# Side-chain swaps in a minibinder against KaiB

The surface covered by the binder on KaiB, a circadian clock protein from Actinomycetes, comprised a short helix and its flanking loops, a neighbouring strand, and parts of nearby helices. The binder had 75 residues, arranged as three helices and a long tail.

Target sequence: MTDYAFRLFVAGQSERSSAAESNLRALAETRLPGGYEMEVVDVVDRPGLAEEQRILATPTVVRLRPLPQLRVVGDLSDPPRVANALDLPGESQEFREEKEAGGA

Starting binder: SKKAKRAFRKIYRKMAPLMMDDPEKLEKVKETFLKEFRKMGLPEEFIKDIEKEFDKSIKALKNNEPVEIEEEEEN

Computed backbone of the complex, before any changes:
């Protein structure tokens, strides 16, 4: 069982839907090396699920876990903004820049 | 209400193929939802909520920005 789960809503196989899926997957691989669950839902195929979550635009990603649920609309092409909006953990430790809590 | 939820679902299934990441097309979808809901006599409070949700989504698409954080959505 993973701590993070996402549901990406798309409408058909548009270029923006494909871009959103690729962008989300790349972001999750970078920020969640411990694992995640991801489901892609086409609102044309499963309108009941999309309706229950009030999806009014595609693409839209919903972070189902952890609670509370968060969502982002668009093709997800700005990884730092998407990570902030979905409250994902910080980027990899490539810089080794430690931010000491209690720096006072 | 249950009546409003059933009405939303019925219209949503018709409009789902038209949901795109194009703000101008979403405006037309929004107007269709609002028109149909008023025709069915649904409460204005519900219709205003749907209009707000559409407006948030359209704004997000126009600005290439994420939608604001949703605190809860009960299922």
């Amino acid at each position: 069982m993973t701590d993070y789960a996402f549901r990406l809503f798309v409408a058909g196989q548009s270029e923006r839907s494909s871009a959103a899926e690729s962008n989300l997957r790349a972001l999750a691989e970078t920020r969640l090396p411990g694992g995640y669950e991801m489901e892609v839902v086409d609102v044309v195929d499963r309108p009941g699920l999309a309706e229950e979550q009030r999806i009014l635009a595609t693409p839209t990603v919903v972070r189902l876990r952890p609670l509370p649920q968060l969502r982002v609309v668009g093709d997800l092409s700005d990884p730092p903004r998407v990570a902030n909006a979905l409250d994902l953990p910080g980027e990899s430790q490539e810089f080794r820049e430690e931010k000491e809590a209690g720096g006072a | 209400s249950k009546k409003a939820k059933r009405a939303f679902r019925k219209i949503y299934r018709k409009m789902a193929p038209l949901m795109m990441d194009d703000p101008e097309k979403l405006e037309k979808v929004k107007e269709t939802f609002l028109k149909e809901f008023r025709k069915m006599g649904l409460p204005e409070e519900f219709i205003k909520d749907i209009e707000k949700e559409f407006d948030k989504s359209i704004k997000a698409l126009k600005n290439n920005e994420p939608v604001e954080i949703e605190e809860e959505e009960e299922n």

All structures and binding outcomes were computed, and none came from experiment. Each mutant was built on and compared with the best design so far, called the reference. Throughout, swapped residues belong to the binder, and the residues they touch belong to KaiB.

Initially, the binder's first helix lay against target P47, A50 and E51, its third helix covered target L56, A57 and V73, and its tail followed the target strand from L70 to V73.

## R13→F/A16→V/M19→I/M20→G

In the first helix, R13 rested on P47 and A16 had no steady partner. In the following loop, M19 also lacked one, and M20 grazed T58. With these swaps, predicted binding went up sharply, and the mutant became the reference.

F13 spread over P47, G48 and E51, V16 reached V43 and P47, and I19 met L56 and A57. G20 formed a backbone-to-backbone hydrogen bond with T58. Fuller coverage of this largely nonpolar patch probably helped, although no single swap could be credited.

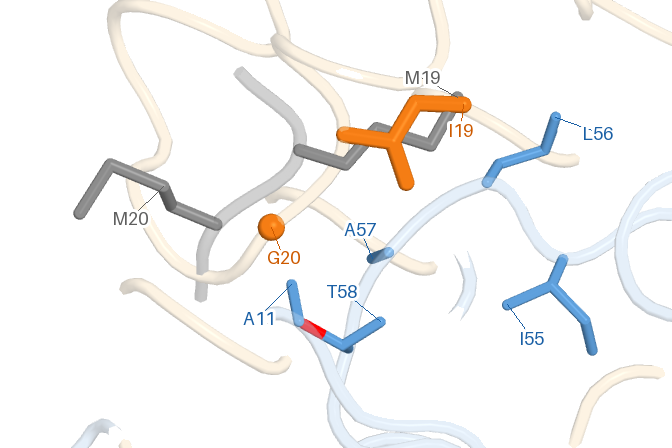
M20→G and M19→I near target L56, A57 and T58, with old side chains gray, new ones orange and target residues blue. The close-ups each come from a single predicted structure, whose polar contacts are dashed; the text follows the consensus of the predictions, so the two can differ.

## E53→A/P66→I/E72→L

E53, in the third helix, touched L56 and formed a salt bridge with R54. In the tail, P66 lay against D78, R81 and V82, while E72 had no lasting contact. Following the swaps, the modelled complex was more stable, and all three were kept.

I66 nestled among V72, G74, L76, R81 and V82, its backbone hydrogen-bonding to R81. L72 leaned on R54, and A53 only brushed L56. Better tail packing plausibly outweighed the lost salt bridge.

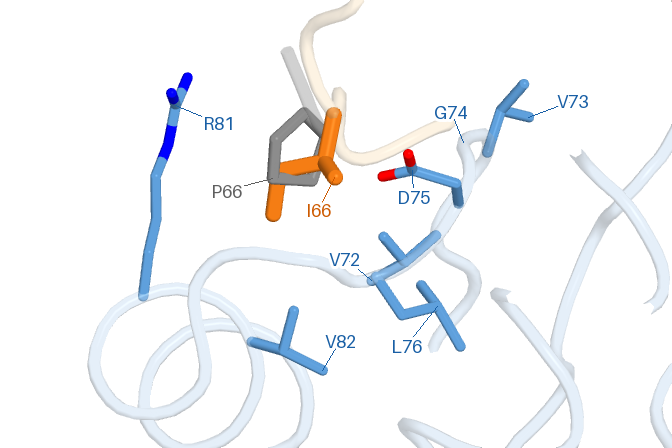
P66→I among target V72, G74, L76, R81 and V82.

## K25→V/S57→I

K25, in the second helix, had no steady partner, and S57, in the third, skimmed A57 and V73. The pair greatly weakened predicted binding and was dropped.

No reliable binding arrangement emerged, so contacts could not explain the loss. Valine suits an exposed helix less well than lysine and may have unsettled the fold.

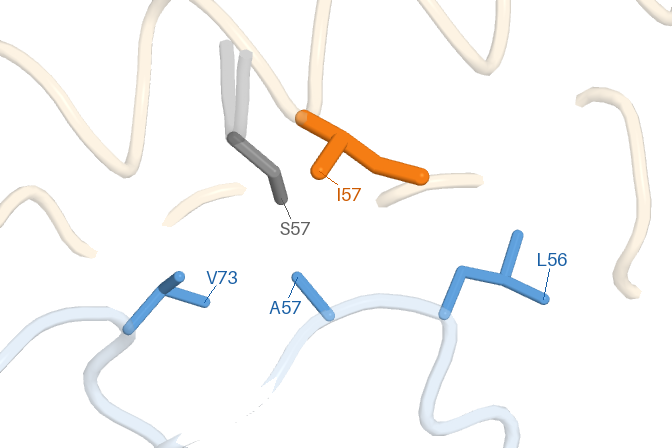
S57→I beside target L56, A57 and V73.

## R9→Y/E65→A/V67→F

R9, in the first helix, formed a salt bridge with E51. In the tail, E65 grazed V73 and G74, and V67 shared a backbone hydrogen bond with V73. These swaps were expected to weaken binding severely and were not kept.

The mutant could not be placed with confidence. Tyrosine cannot form the salt bridge, and phenylalanine might have disturbed the strand pairing, but both explanations were conjecture.

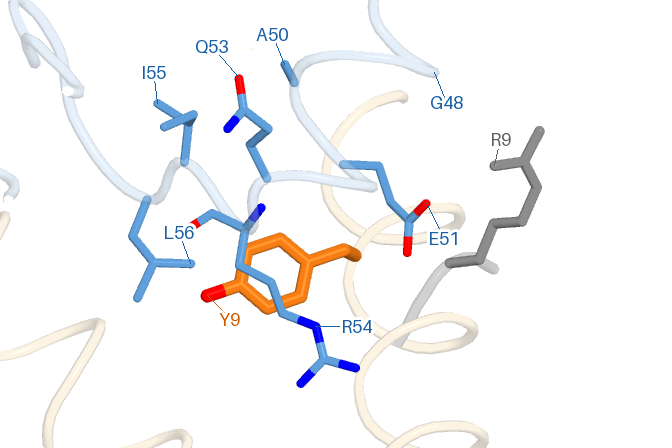
R9→Y near target E51 and R54, with the mutant laid onto the reference's pose.

## S57→T/L61→K/E71→R/E74→S

L61, in the third helix, rested on R16 and V73. The others made glancing contacts: S57 with A57 and V73, E71 with Q69 and R71, and E74 with R54. For binding KaiB, the swaps made the design far inferior to the reference in the prediction, and they were discarded.

Its position on the target was uncertain. Placing a charged lysine between a valine and an arginine was one plausible cause.

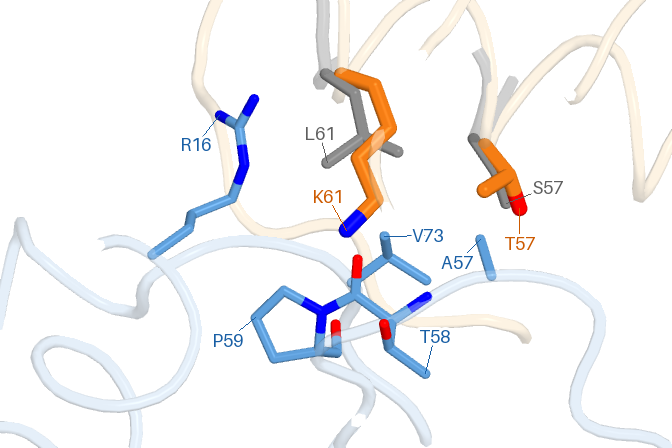
L61→K and S57→T near target R16, A57 and V73, with the mutant laid onto the reference's pose.

## R9→G/F54→L/L72→A

R9 paired with E51, F54 in the third helix touched L56, and L72 lay on R54. Predicted binding stayed roughly put, and the reference was retained.

L54 still met L56, which binder F33 now also reached, while G9 barely grazed E51 and A72 lost contact. The salt bridge from position 9 thus appeared dispensable here.

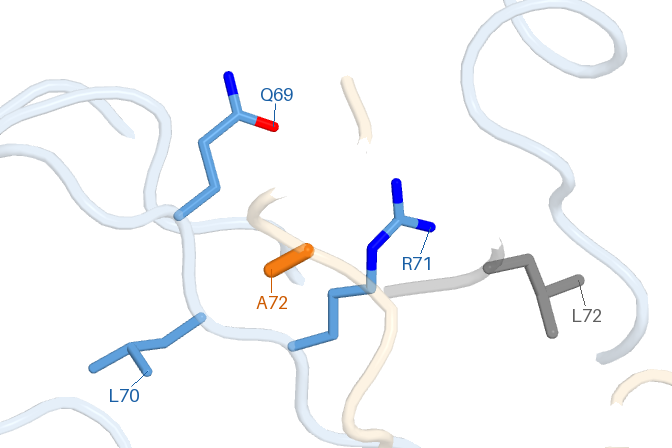
L72→A near target Q69, L70 and R71, with the old binder laid onto the new pose.

## G20→F/E68→I

G20 bonded to the T58 backbone, and E68, in the tail, touched A85. After these swaps, the computed complex was much less stable, and the mutant was set aside.

F20 kept the hydrogen bond and pressed against V43, A57 and T58, while I68 stayed on A85. However, binder I19 lost V43 and L56, and binder D21 lost R16, suggesting that the ring had displaced its loop neighbours.

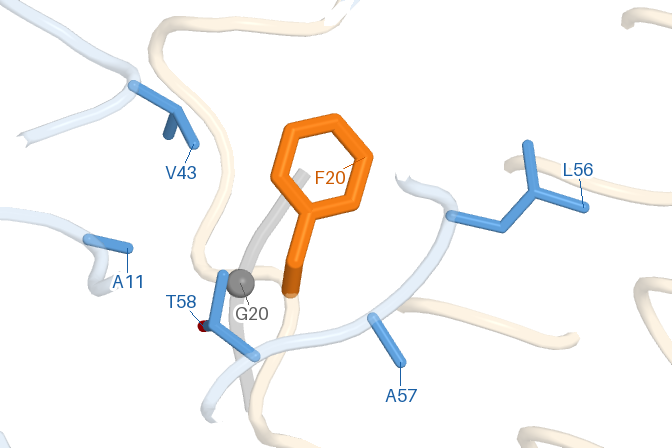
G20→F beside target V43, A57 and T58.

## E45→S/S57→I

In the third helix, E45 had no steady partner and S57 skimmed A57 and V73. The pair had little effect on modelled binding and was not adopted.

I57 settled against L56 and V73, while binder I19 lost V43. Tolerance of isoleucine here pointed to K25→V as the likelier cause of the earlier loss with K25→V/S57→I.

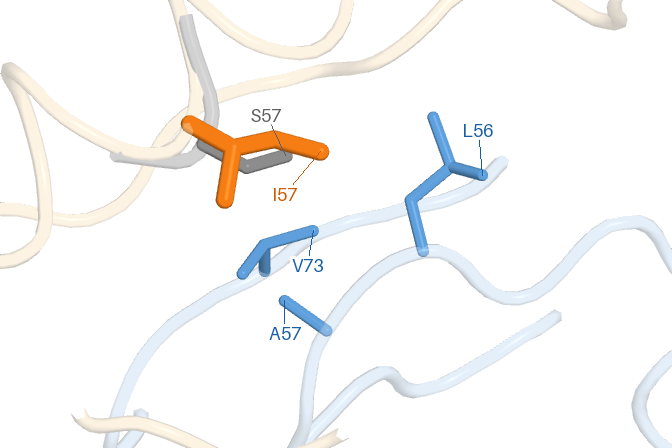
S57→I with target L56, A57 and V73.

## D49→K/E68→K

D49, in the third helix, made no lasting contact, and E68 rested on A85. These charge reversals were expected to improve binding, and the mutant became the reference.

K49 remained without a partner, K68 stayed on A85, and binder L72 gained L56. Such small changes explained little, but a more positive binder may have suited a target that is acidic overall.

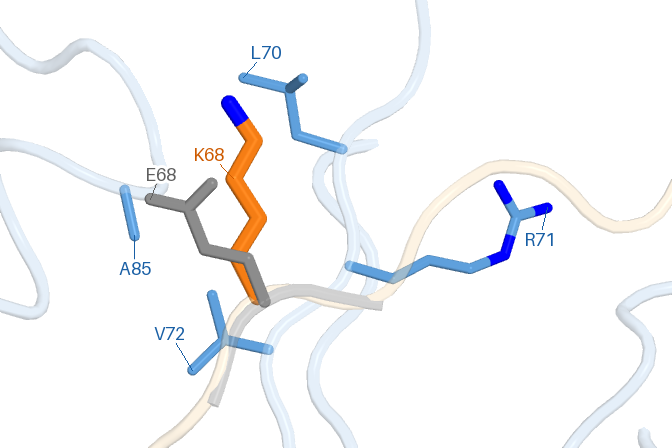
E68→K near target L70, R71, V72 and A85.

## A4→K/E45→S/E71→P

The helical residues A4 and E45 had no steady partners, and E71 brushed R71. In predicted binding, the mutant was about on par with the reference, which stayed.

None of the new residues held a contact. Binder E65 and I66 gained D75, perhaps offsetting contacts lost by binder V16 and L61.

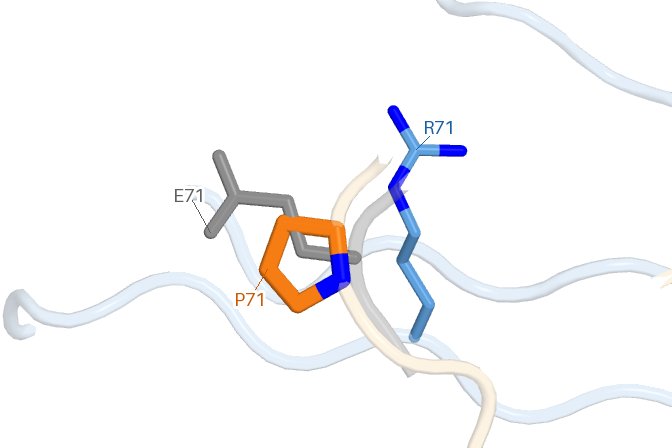
E71→P beside target R71.

## R9→K/L61→W/K68→E/L72→D

R9 paired with E51, and L61 touched R16 and V73, its backbone bonding to R16. K68 lay on A85, and L72 on R54 and L56. Computed binding went down steeply, and the swaps were dropped.

W61 stayed against R16 and bonded to the T58 backbone but left V73, while binder D21 and N64 lost their polar links to R16. K9 lacked the salt bridge, E68 made only glancing contacts, and D72 had no steady one. Disruption around target R16 and added negative charge could both have contributed.

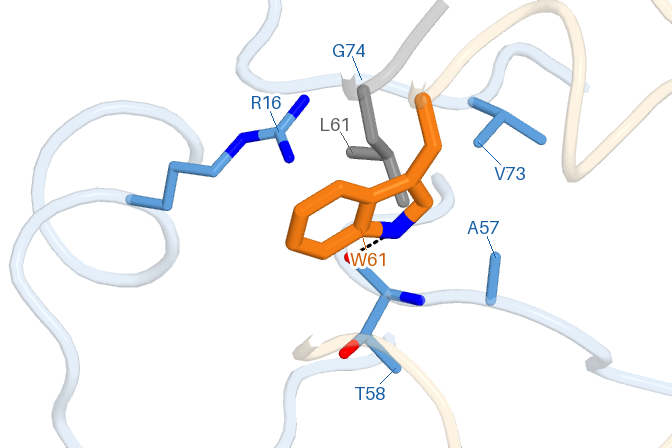
L61→W among target R16, T58 and V73.

## F8→Y/I19→Y/E73→D

F8, in the first helix, touched E51, R54 and L56. I19 bridged V43 and L56, and E73, in the tail, was unengaged. Following the swaps, the predicted complex was far less stable, so the reference stood.

Y8 kept the same partners and D73 grazed R54, but Y19 lost contact, and binder V16 left V44 and P47. A poor fit of the large, more polar tyrosine at position 19 seemed the likeliest reason.

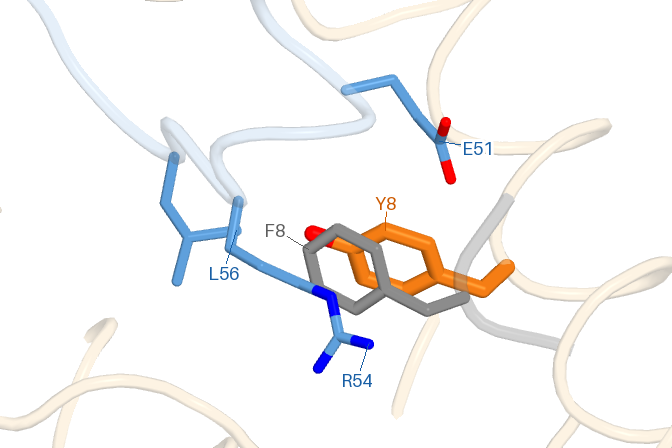
F8→Y against target E51, R54 and L56.

## I19→K/L26→F/N64→H/E73→D

I19 lay on V43 and L56, and L26, in the second helix, on A57. In the tail, N64 hydrogen-bonded to R16 and E73 had no partner. This combination markedly weakened modelled binding and was discarded.

F26 retained A57, H64 moved to D75, and D73 brushed R54. K19 disengaged, and binder F13 and V16 shed contacts on the target helix. A charge at position 19 probably suited the nonpolar patch poorly, though it was not tested alone.

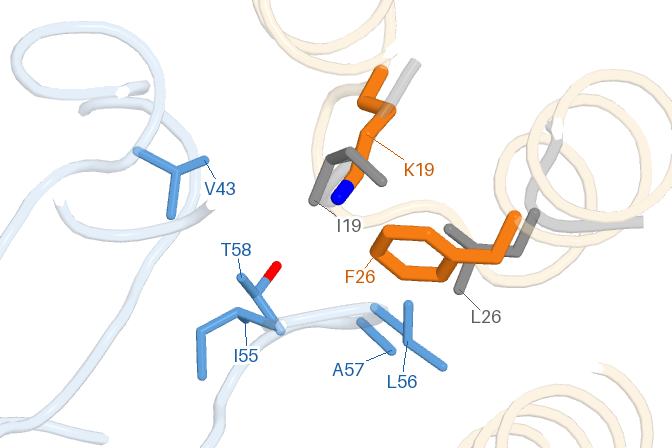
I19→K and L26→F near target V43, L56 and A57.

## M15→L/K68→V/E71→P

M15, in the first helix, had no steady contact, K68 touched A85, and E71 skimmed R71. The swaps were expected to leave binding about as it was and were not carried forward.

V68 still met A85, while L15 and P71 had no partners. Position 68 therefore seemed not to require lysine itself.

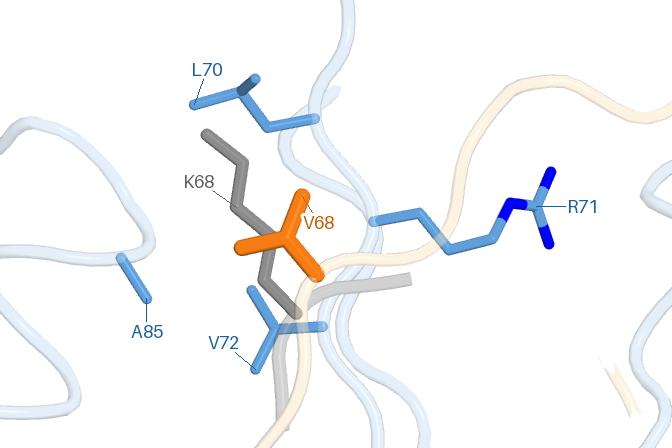
K68→V near target L70, V72 and A85.

## I19→F/D21→S/K68→L/E73→F

I19 touched V43 and L56, and nearby D21 formed a salt bridge with R16. K68 rested on A85, and E73 was unengaged. As a binder, the mutant was predicted to be inferior to the reference, and it was dropped.

F19 kept only L56, and S21 replaced the salt bridge with a hydrogen bond. L68 reached L70 and F73 reached R54, but binder L61 and N64 let go of R16. The new tail contacts apparently did not make up for these losses.

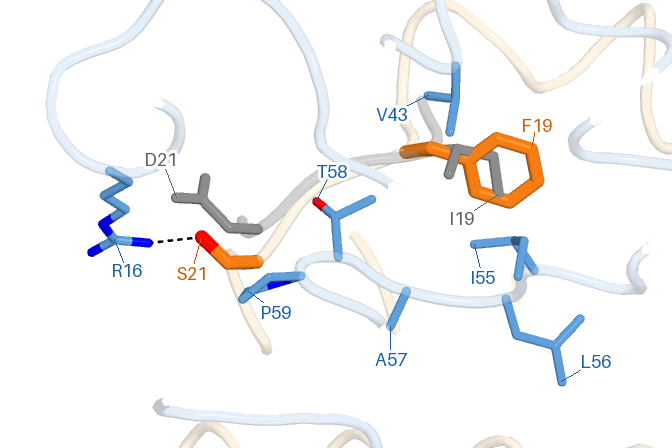
I19→F and D21→S near target R16, V43 and L56.

## R9→K/V16→L/A53→V/K68→A

R9 paired with E51, V16 sat on V44 and P47, A53 brushed L56, and K68 touched A85. With these swaps, predicted binding fell a long way, and the reference was kept.

L16 reached V43 and I55 instead, V53 pressed on L56, and K9 and A68 made only faint contacts. Binder F8 lost E51 and R54, and binder Y12 traded A50 for L56, suggesting that the larger side chains had shifted the first helix.

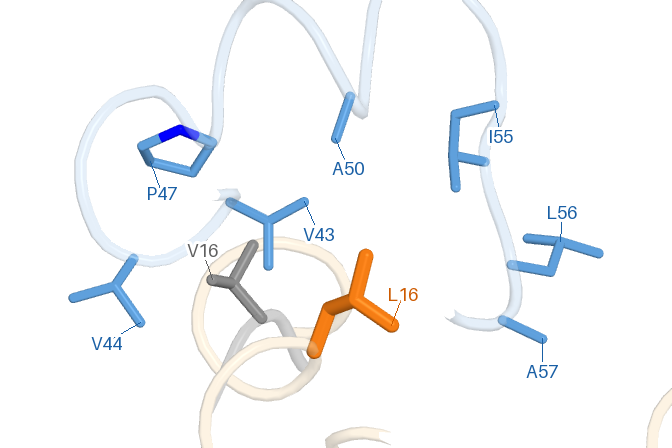
V16→L among target V43, V44, P47 and I55.

## The resulting design and the preferences of KaiB

The best design combined R13→F/A16→V/M19→I/M20→G, E53→A/P66→I/E72→L and D49→K/E68→K. Its interface was confidently modelled, and it was predicted to bind far better than the starting binder.

Final binder: SKKAKRAFRKIYFKMVPLIGDDPEKLEKVKETFLKEFRKMGLPEEFIKKIEKAFDKSIKALKNNEIVKIEELEEN

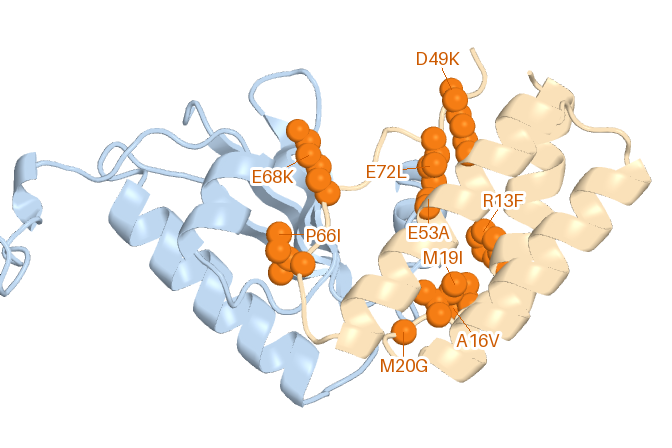
The final complex, with KaiB pale blue, the binder pale orange and side chains that differ from the start as orange spheres.

Because swaps came in groups, preferences at single positions remained inferences. The predictions favored aromatic residues at binder positions 8, 12 and 13 around target E51, followed by compact, branched V16 and I19 on the patch formed by target V43, V44, P47 and L56. Glycine at binder position 20 allowed a backbone bond to target T58 without crowding.

They also favored acidic D21, aliphatic L61 and polar N64 on the binder around target R16. In the tail, they favored hydrophobic I66 against target V72, L76 and V82, with the backbones of binder V67 and I69 paired to the target strand, and no acidic residues at binder positions 49 and 68.

The changes to avoid, by these predictions, were aromatic or charged residues at binder position 19, extra bulk at 16 or 20, and lysine or tryptophan at 61. Binder positions 4, 15 and 45, which lacked steady target contacts, tolerated the swaps tried.